The target is a putative beta-lactamase-inhibitor-like PepSY-like domain-containing protein from Pontibacter.

Target sequence: MKPTAIALLFLGSFLFACDNDDDVKPDDVPVAVKDTLVNTFPNAQNIEWDKKGEDYEADFDQDTVEYDALLNASGALLMHKYDIAEAALPEEVKASITQNYAGYRVDDAEVVDRAGALYYQVDLEKDNSEEKLVLSADGQAQTEIPYWE

Starting minibinder sequence: SRRARLLAAYRRVFDKMAIFERKYARRNGAGDPITAQLLRAIRLFERALRRGDFAGLRRYRSIYRRVRKAALRLERALQ

This is the structural model for those sequences.
Amino acid sequence: MKPTAIALLFLGSFLFACDNDDDVKPDDVPVAVKDTLVNTFPNAQNIEWDKKGEDYEADFDQDTVEYDALLNASGALLMHKYDIAEAALPEEVKASITQNYAGYRVDDAEVVDRAGALYYQVDLEKDNSEEKLVLSADGQAQTEIPYWE
Amino acid sequence: SRRARLLAAYRRVFDKMAIFERKYARRNGAGDPITAQLLRAIRLFERALRRGDFAGLRRYRSIYRRVRKAALRLERALQ
């Protein structure tokens, strides 16, 4: 089979549409969960749902900004995140990166709201070394909080 | 202008797509079929960006995100 035919097959059928256990159709998402999402993010577009254990994760766009939200089955918003520019990181976070990761560039920056507590996720790269960090606004690294992919 | 601000925001979206694809290709090889699908979606998005085609920008961002999710799920399954 030629590589072009393989690529067209993947494009036309999308690798795993039939076998993806994580994807959730909108009709299978509890109404309370969908209501919370729309009420919290009234301009959400391109909403896609995944099941994460007993919880539901939405990825969506609000304007040009990519968001993720995690909700429990009862419709409580557990946490959400959105992309930000490097320049929008708190000054203490930028200072911590400069001091502890000299020469790294910021490939990605996100704000994570965990039930009202704000954290900053950064993906740093130097050459082929990659570091993913979770920091509080004061620039302290949070080793107990998992990086939300 | 509002149009110029939106296009600048979409340029940042494009840059993030390119970063993800580069890292994915480094981990999985440039010849990987998913790497090829990522590149195709990114090139269509870039063309839409050059043309100021907002419907295309939204469409190809959505396609890219689905391919990215597939890529990440497959990588986890192979660990």

All structures and effects described here are computed predictions, not experimental measurements.

## Design 1: K16A and R22K

According to the structural model, K16A with R22K greatly decreases binding to the target. In the parent, K16 on helix 1 forms salt bridges with target D83 and D108, while binder R22 pairs with target E125 close to the like-charged target R105. The variant cannot be placed reliably on the target. Since lysine keeps the charge at position 22, the loss of charge at 16 is the likelier cause, although the replacements are not separated. The starting design remains the parent.

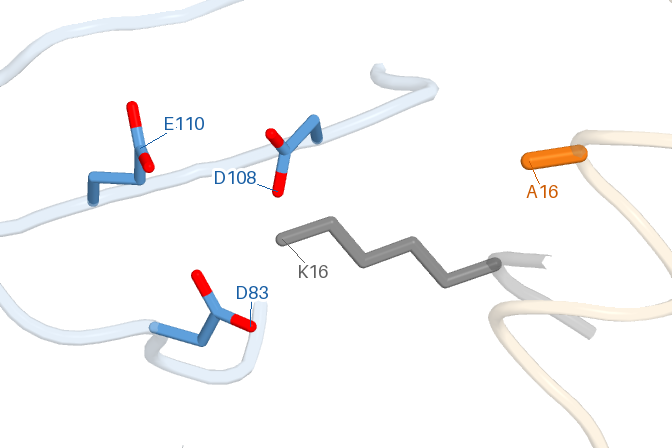
K16A overlaid on the parent's pose near target D83, D108 and E110, with the old side chain gray, the new one orange and target residues blue. Each close-up shows one of several predicted models, with close polar atoms joined by dashes; the text counts only contacts that most of the models share.

## Design 2: K16Q

The K16Q variant's predicted grip on the target is looser than before. Glutamine is long and polar but neutral: it only grazes target D108, and the salt bridges to target D83 and D108 disappear. This single replacement suggests that the acidic patch calls for a positive charge and that polarity is not enough. K16 is retained.

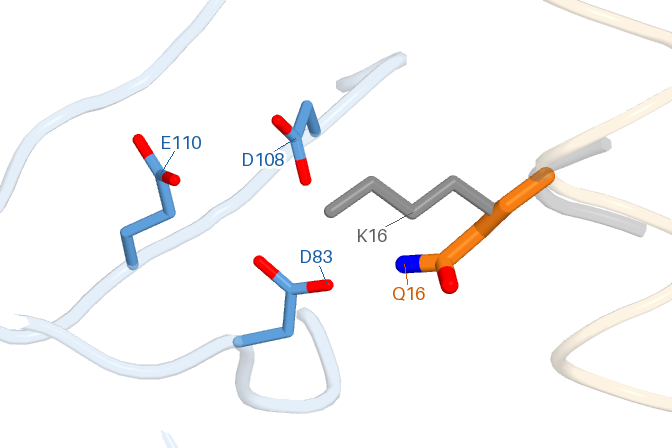
K16Q beside target D83, D108 and E110.

## Design 3: R58L

With R58L in place, the binder is predicted to outbind the parent. On helix 3, arginine and leucine alike make only marginal contact with target Q45 and N46, and elsewhere binder K23 stops packing against target E130. These contacts do not explain the gain. R58L is carried forward in the new parent.

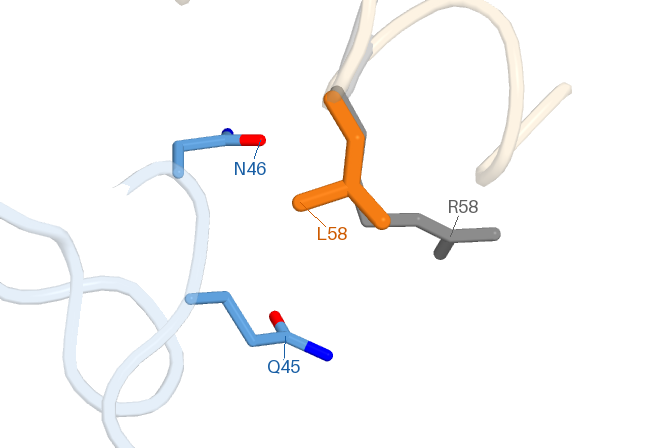
R58L beside target Q45 and N46.

## Design 4: R12V, A70Q and R73K

In the variant carrying R12V, A70Q and R73K, modelled recognition of the target is improved over the parent. Position 12 on helix 1 has no stable target contact before or after. On helix 3, Q70 just reaches target C18 and D19, and K73 pairs with target D22 where arginine pairs with target D23 and D50.

Unchanged binder residues also gain contacts: R27 forms a salt bridge with target E130, R65 packs against target E66, and K69 against target D59. The benefit may come from a better fit across the interface, but no single replacement can be credited. All three are carried forward.

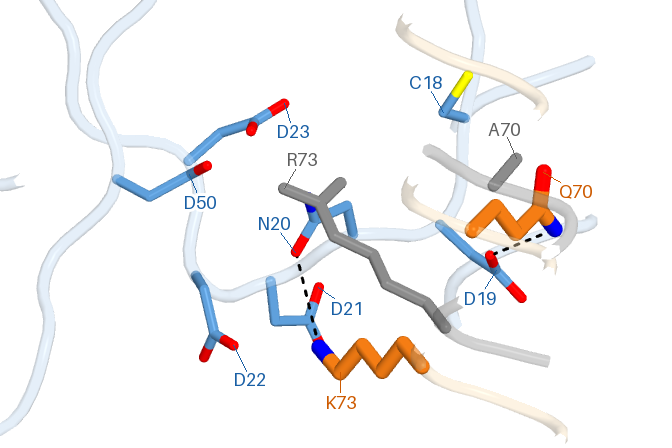
R73K and A70Q with target residues C18 through D23 and D50.

## Design 5: R43D and V67A

According to the structural model, R43D with V67A increases binding to the target. Neither position 43 on helix 2 nor position 67 on helix 3 makes a lasting target contact in either design, so the contacts offer no explanation. An indirect effect on helix packing or charge distribution is possible. This design becomes the parent.

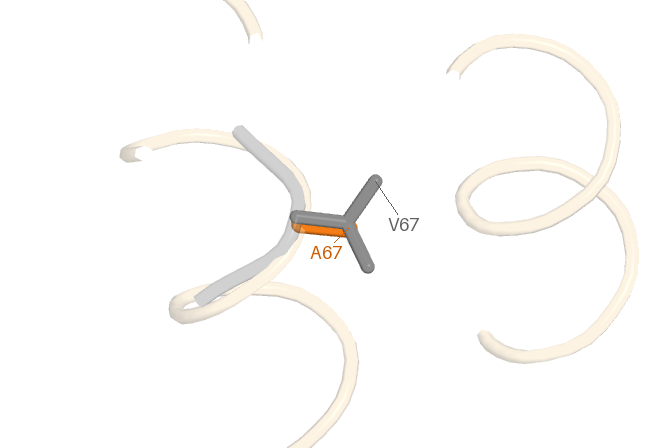
V67A, with no target residue near enough to be drawn.

## Design 6: R50A and L72R

With R50A and L72R, the computed grip on the target is about as tight as before. Position 50 on helix 2 does not engage the target with either side chain. On helix 3, L72 only brushes E149, the target's last residue, whereas R72 forms a salt bridge with it. An ion pair at a chain end may be too mobile or too exposed to water to add much. The parent is kept.

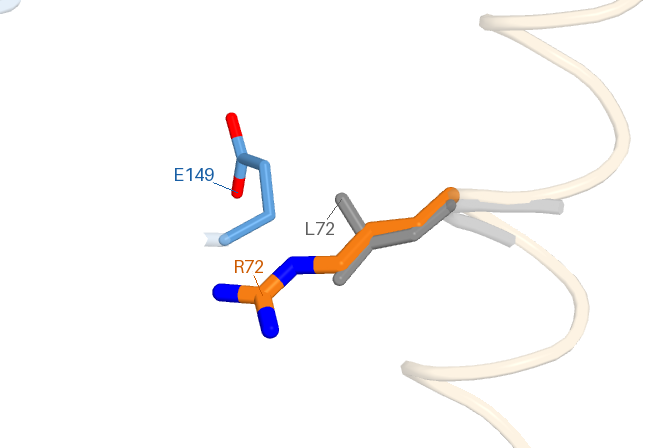
L72R beside target E149.

## Design 7: L72Y

With L72Y in place, the modelled binder appears to match the parent. Tyrosine, like leucine, makes only glancing contact with target E149. The larger ring finds no new partner, consistent with a tolerant position at the edge of the interface. L72 stays.

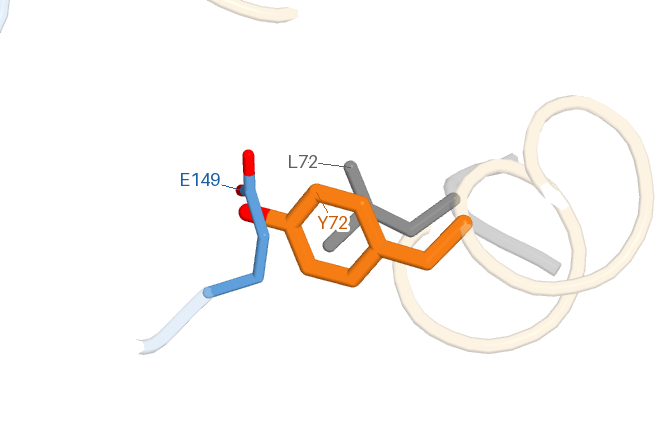
L72Y beside target E149.

## Design 8: R65Y

In the R65Y variant, predicted recognition of the target is far poorer than in the parent. R65 on helix 3 forms salt bridges with D59, D61 and E66 on the target's strands, and also lies against D59 and E66. With tyrosine, no dependable bound arrangement emerges. Arginine's broad, positive guanidinium group can serve several carboxylates at once, and a neutral, rigid ring probably cannot take its place in this cluster. R65 is retained.

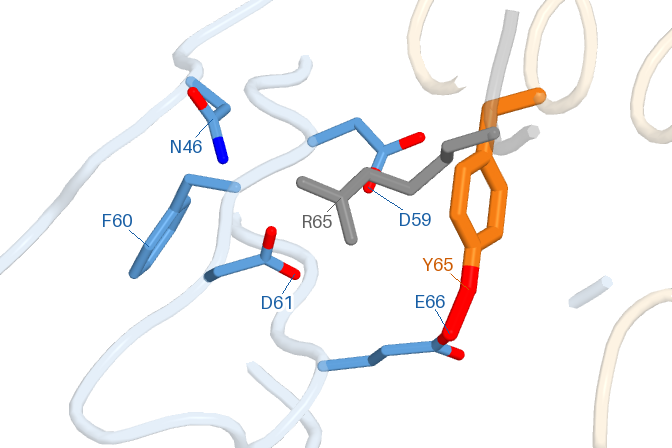
R65Y among target N46, D59, F60, D61 and E66.

## Design 9: L6K

According to the structural model, L6K leaves binding to the target essentially unaffected. Near the start of helix 1, leucine only skims target T64, while lysine rests against it. The new charge forms no salt bridge, and the added contact with this loop seems to be worth little. The replacement is not adopted.

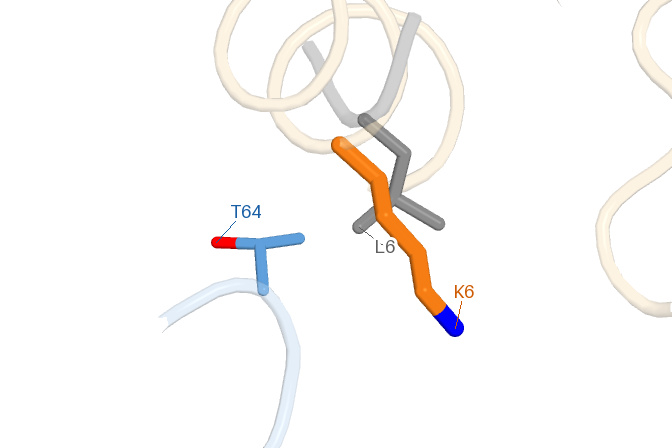
L6K beside target T64.

## Design 10: R61V and S62R

With R61V and S62R, the predicted grip on the target is much looser than before. In the parent, R61 on helix 3 packs and pairs with target D61 and hydrogen-bonds to the backbone of target T64. The short, nonpolar valine scarcely reaches target N46 and D61. Next to it, R62 exchanges serine's hydrogen bond to target E48 for salt bridges with target E48 and D59, and lies against target N46 and E48.

Binder R65 meanwhile loses its packing and salt bridge with target D59, possibly through competition with R62. Moving the arginine along by one residue thus appears not to preserve its role, though either replacement could contribute to the loss. Neither is kept.

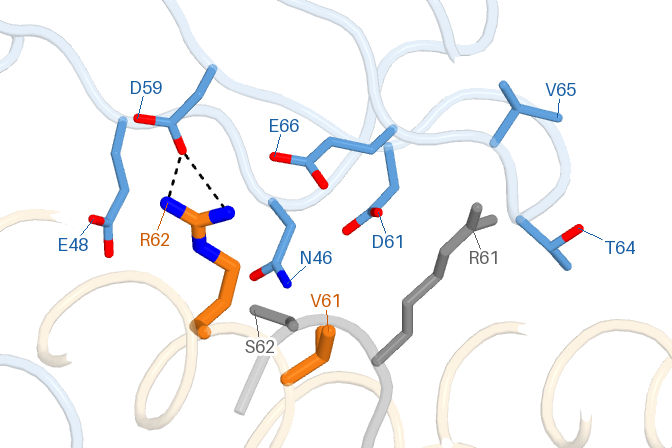
S62R and R61V with target N46, E48, D59, D61, T64, V65 and E66.

## Design 11: R22N, R26L and S62Q

With R22N, R26L and S62Q in place, the binder is expected to roughly match the parent. On helix 1, positions 22 and 26 give up their salt bridges to target E125, and L26 only grazes target N128, against which R26 packs. R22N also removes a positive charge from the vicinity of target R105. On helix 3, Q62 keeps the hydrogen bond to target E48 and adds packing against target N46 and E48. Either the bridges to E125 matter little, or reduced repulsion and extra packing offset their loss. The parent is unchanged.

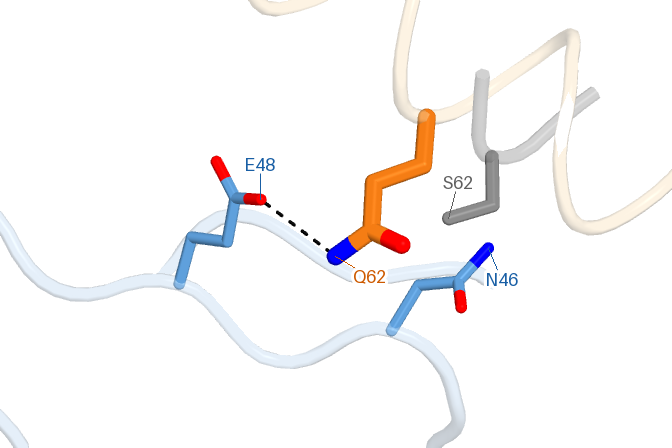
S62Q beside target N46 and E48.

## Design 12: L6I, L58F and R66S

In the variant carrying L6I, L58F and R66S, computed recognition of the target is poorer than in the parent. Binder position 6 stays in marginal contact with target T64. Binder F58 lies against target Q45 and N46, whereas L58 hydrogen-bonds to N46 through its backbone. R66S on helix 3 removes the packing and salt bridge with target E48, and binder S62 also loses its hydrogen bond to that residue.

Disengagement from E48 is a plausible cause, apparently not offset by a new salt bridge from binder K73 to target D50, but R66S is not tested alone. The replacements are discarded.

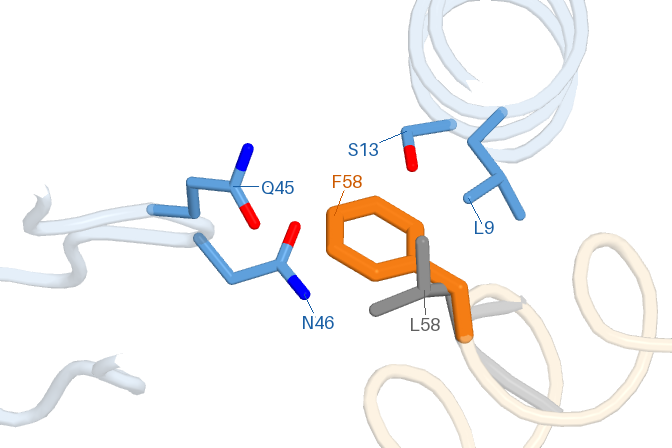
L58F with target L9, S13, Q45 and N46, the parent overlaid on the variant's pose.

## Design 13: S62A and L72R

According to the structural model, S62A with L72R leaves binding about the same. Binder A62 rests against target N46 in place of serine's hydrogen bond to target E48, and binder R72 again pairs with target E149. Elsewhere, binder Q37 gains packing against target F14, and binder L58 against target Q45 and N46. Binder R65 loses its packing against target D59 and its salt bridge to target E66. Gains and losses may cancel, and the serine hydroxyl seems dispensable in this setting. The parent is kept.

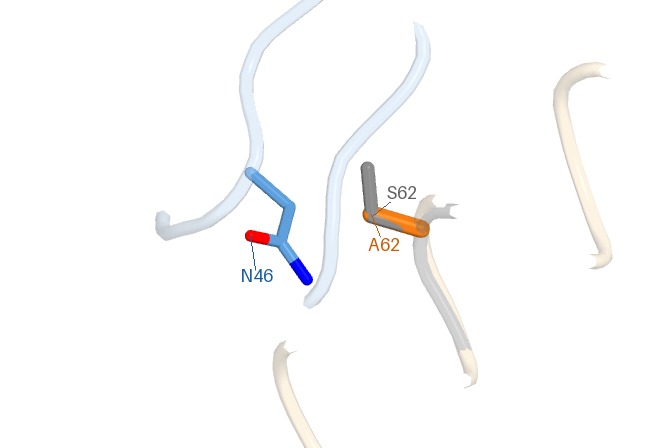
S62A beside target N46, the parent overlaid on the variant's pose.

## Design 14: L6V, K69E and L72K

With L6V, K69E and L72K, the modelled grip on the target is far looser than before. The parent's K69, on helix 3, forms salt bridges with target E48, D50 and D59, while its L6 and L72 merely brush target T64 and E149, respectively. The variant yields no trustworthy complex. Because positions 6 and 72 tolerate other single replacements, the probable cause is the charge reversal at 69, which would put a carboxylate among carboxylates. None of the replacements is carried forward.

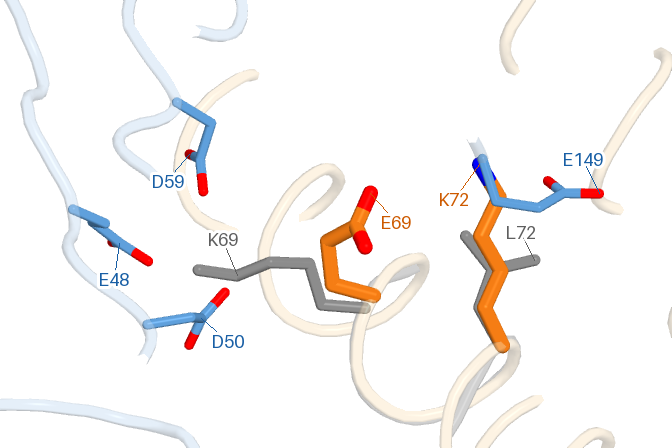
K69E and L72K overlaid on the parent's pose, with target E48, D50, D59 and E149.

## Design 15: R3K and E21R

With R3K and E21R in place, the binder is predicted to underperform the parent. Both positions lie on helix 1 and lack persistent target contacts before and after. Binder R65 no longer packs against target E66, but the contacts do not show how the replacements cause this or whether it accounts for the decline. The parent is retained.

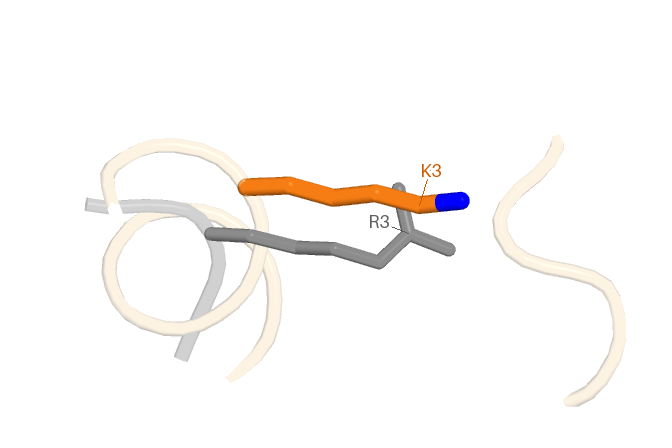
R3K, with no target residue near enough to be drawn.

## Design 16: Y10H, R61Y and R68Y

In the variant carrying Y10H, R61Y and R68Y, predicted recognition of the target is much poorer than in the parent. The parent's Y10 on helix 1 lies against target T64. On helix 3, R61 engages target D61 and the T64 backbone, and R68 pairs with target E66. The variant's position on the target is too uncertain to assign contacts. All three replacements affect the same short stretch of the target, and the loss of positive charge there probably contributes, though their shares cannot be separated. None is adopted.

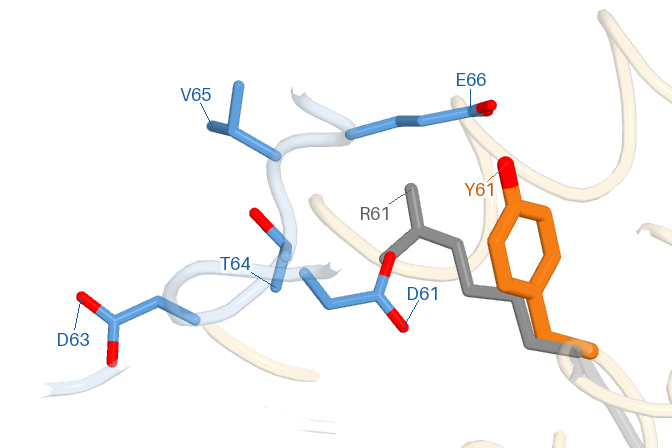
R61Y with target D61, D63, T64, V65 and E66.

## Design 17: R26T, R61Y and S62M

According to the structural model, combining R26T, R61Y and S62M sharply decreases binding to the target. The replacements remove the side chains that contact target E125 and N128 (binder R26), target D61 and T64 (binder R61), and target E48 (binder S62), and no reliable complex results. Positions 26 and 62 change without net cost in design 11, whereas every design lacking R61 fares far worse. This points to R61, although it is never replaced alone. The parent stands.

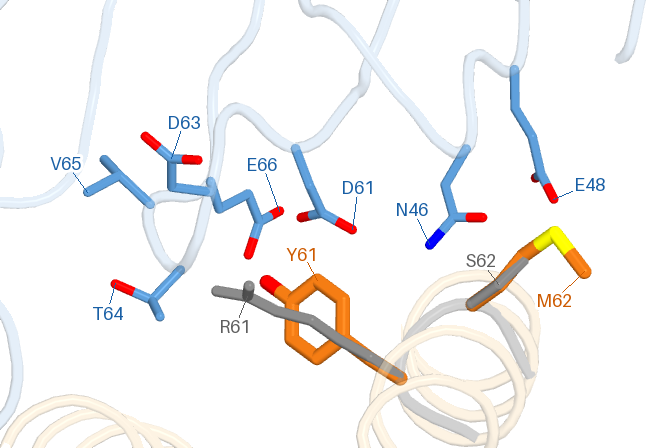
R61Y and S62M overlaid on the parent's pose, with target residues including N46, E48, D61, T64 and E66.

## Final design and target preferences

The best design overall is design 5, which carries R12V, R43D, R58L, V67A, A70Q and R73K. It is predicted to bind far better than the starting design, and its interface is modelled with confidence.

Final sequence: SRRARLLAAYRVVFDKMAIFERKYARRNGAGDPITAQLLRAIDLFERALRRGDFAGLLRYRSIYRRARKQALKLERALQ

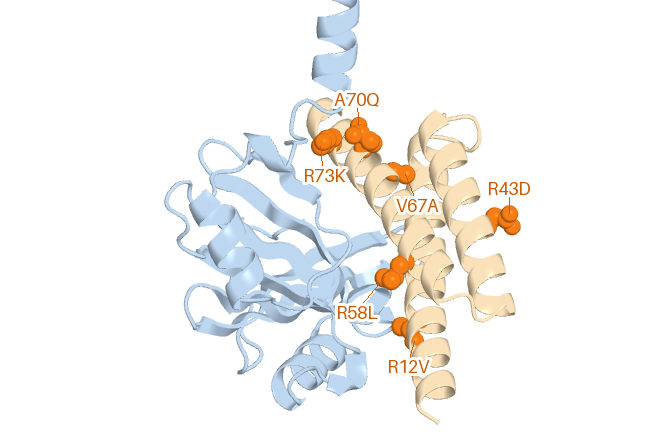
The final complex, with the target pale blue, the binder pale orange and side chains that differ from the start as orange spheres.

The predictions favor a binder that presents positive side chains from helices 1 and 3 to the target's acidic clusters. On helix 3, R61, R65, R66, R68 and K69 cover target E48, D50, D59, D61 and E66. The evidence is most direct for R65, and the others are implicated only through combined replacements. On helix 1, a positive charge is favored at position 16, facing target D83 and D108. Binder K23 and R27 add salt bridges in the patch formed by target D107, D123 and E130, while binder A9 and Y10 pack against target T64 and binder I19 against target D107, though none of these is tested alone.

Binder positions 6 and 72 accept varied side chains without predicted gain, and 22, 26 and 62 can change in some combinations. More positive charge is not favored for its own sake: each improvement removes at least one arginine that has little or no target contact, and an added salt bridge to target E149 brings no evident benefit. The predictions argue against neutral or aromatic replacements for the central basic residues, an acidic residue at binder position 69, moving the binder's arginine from 61 to 62, and stripping contacts from target E48.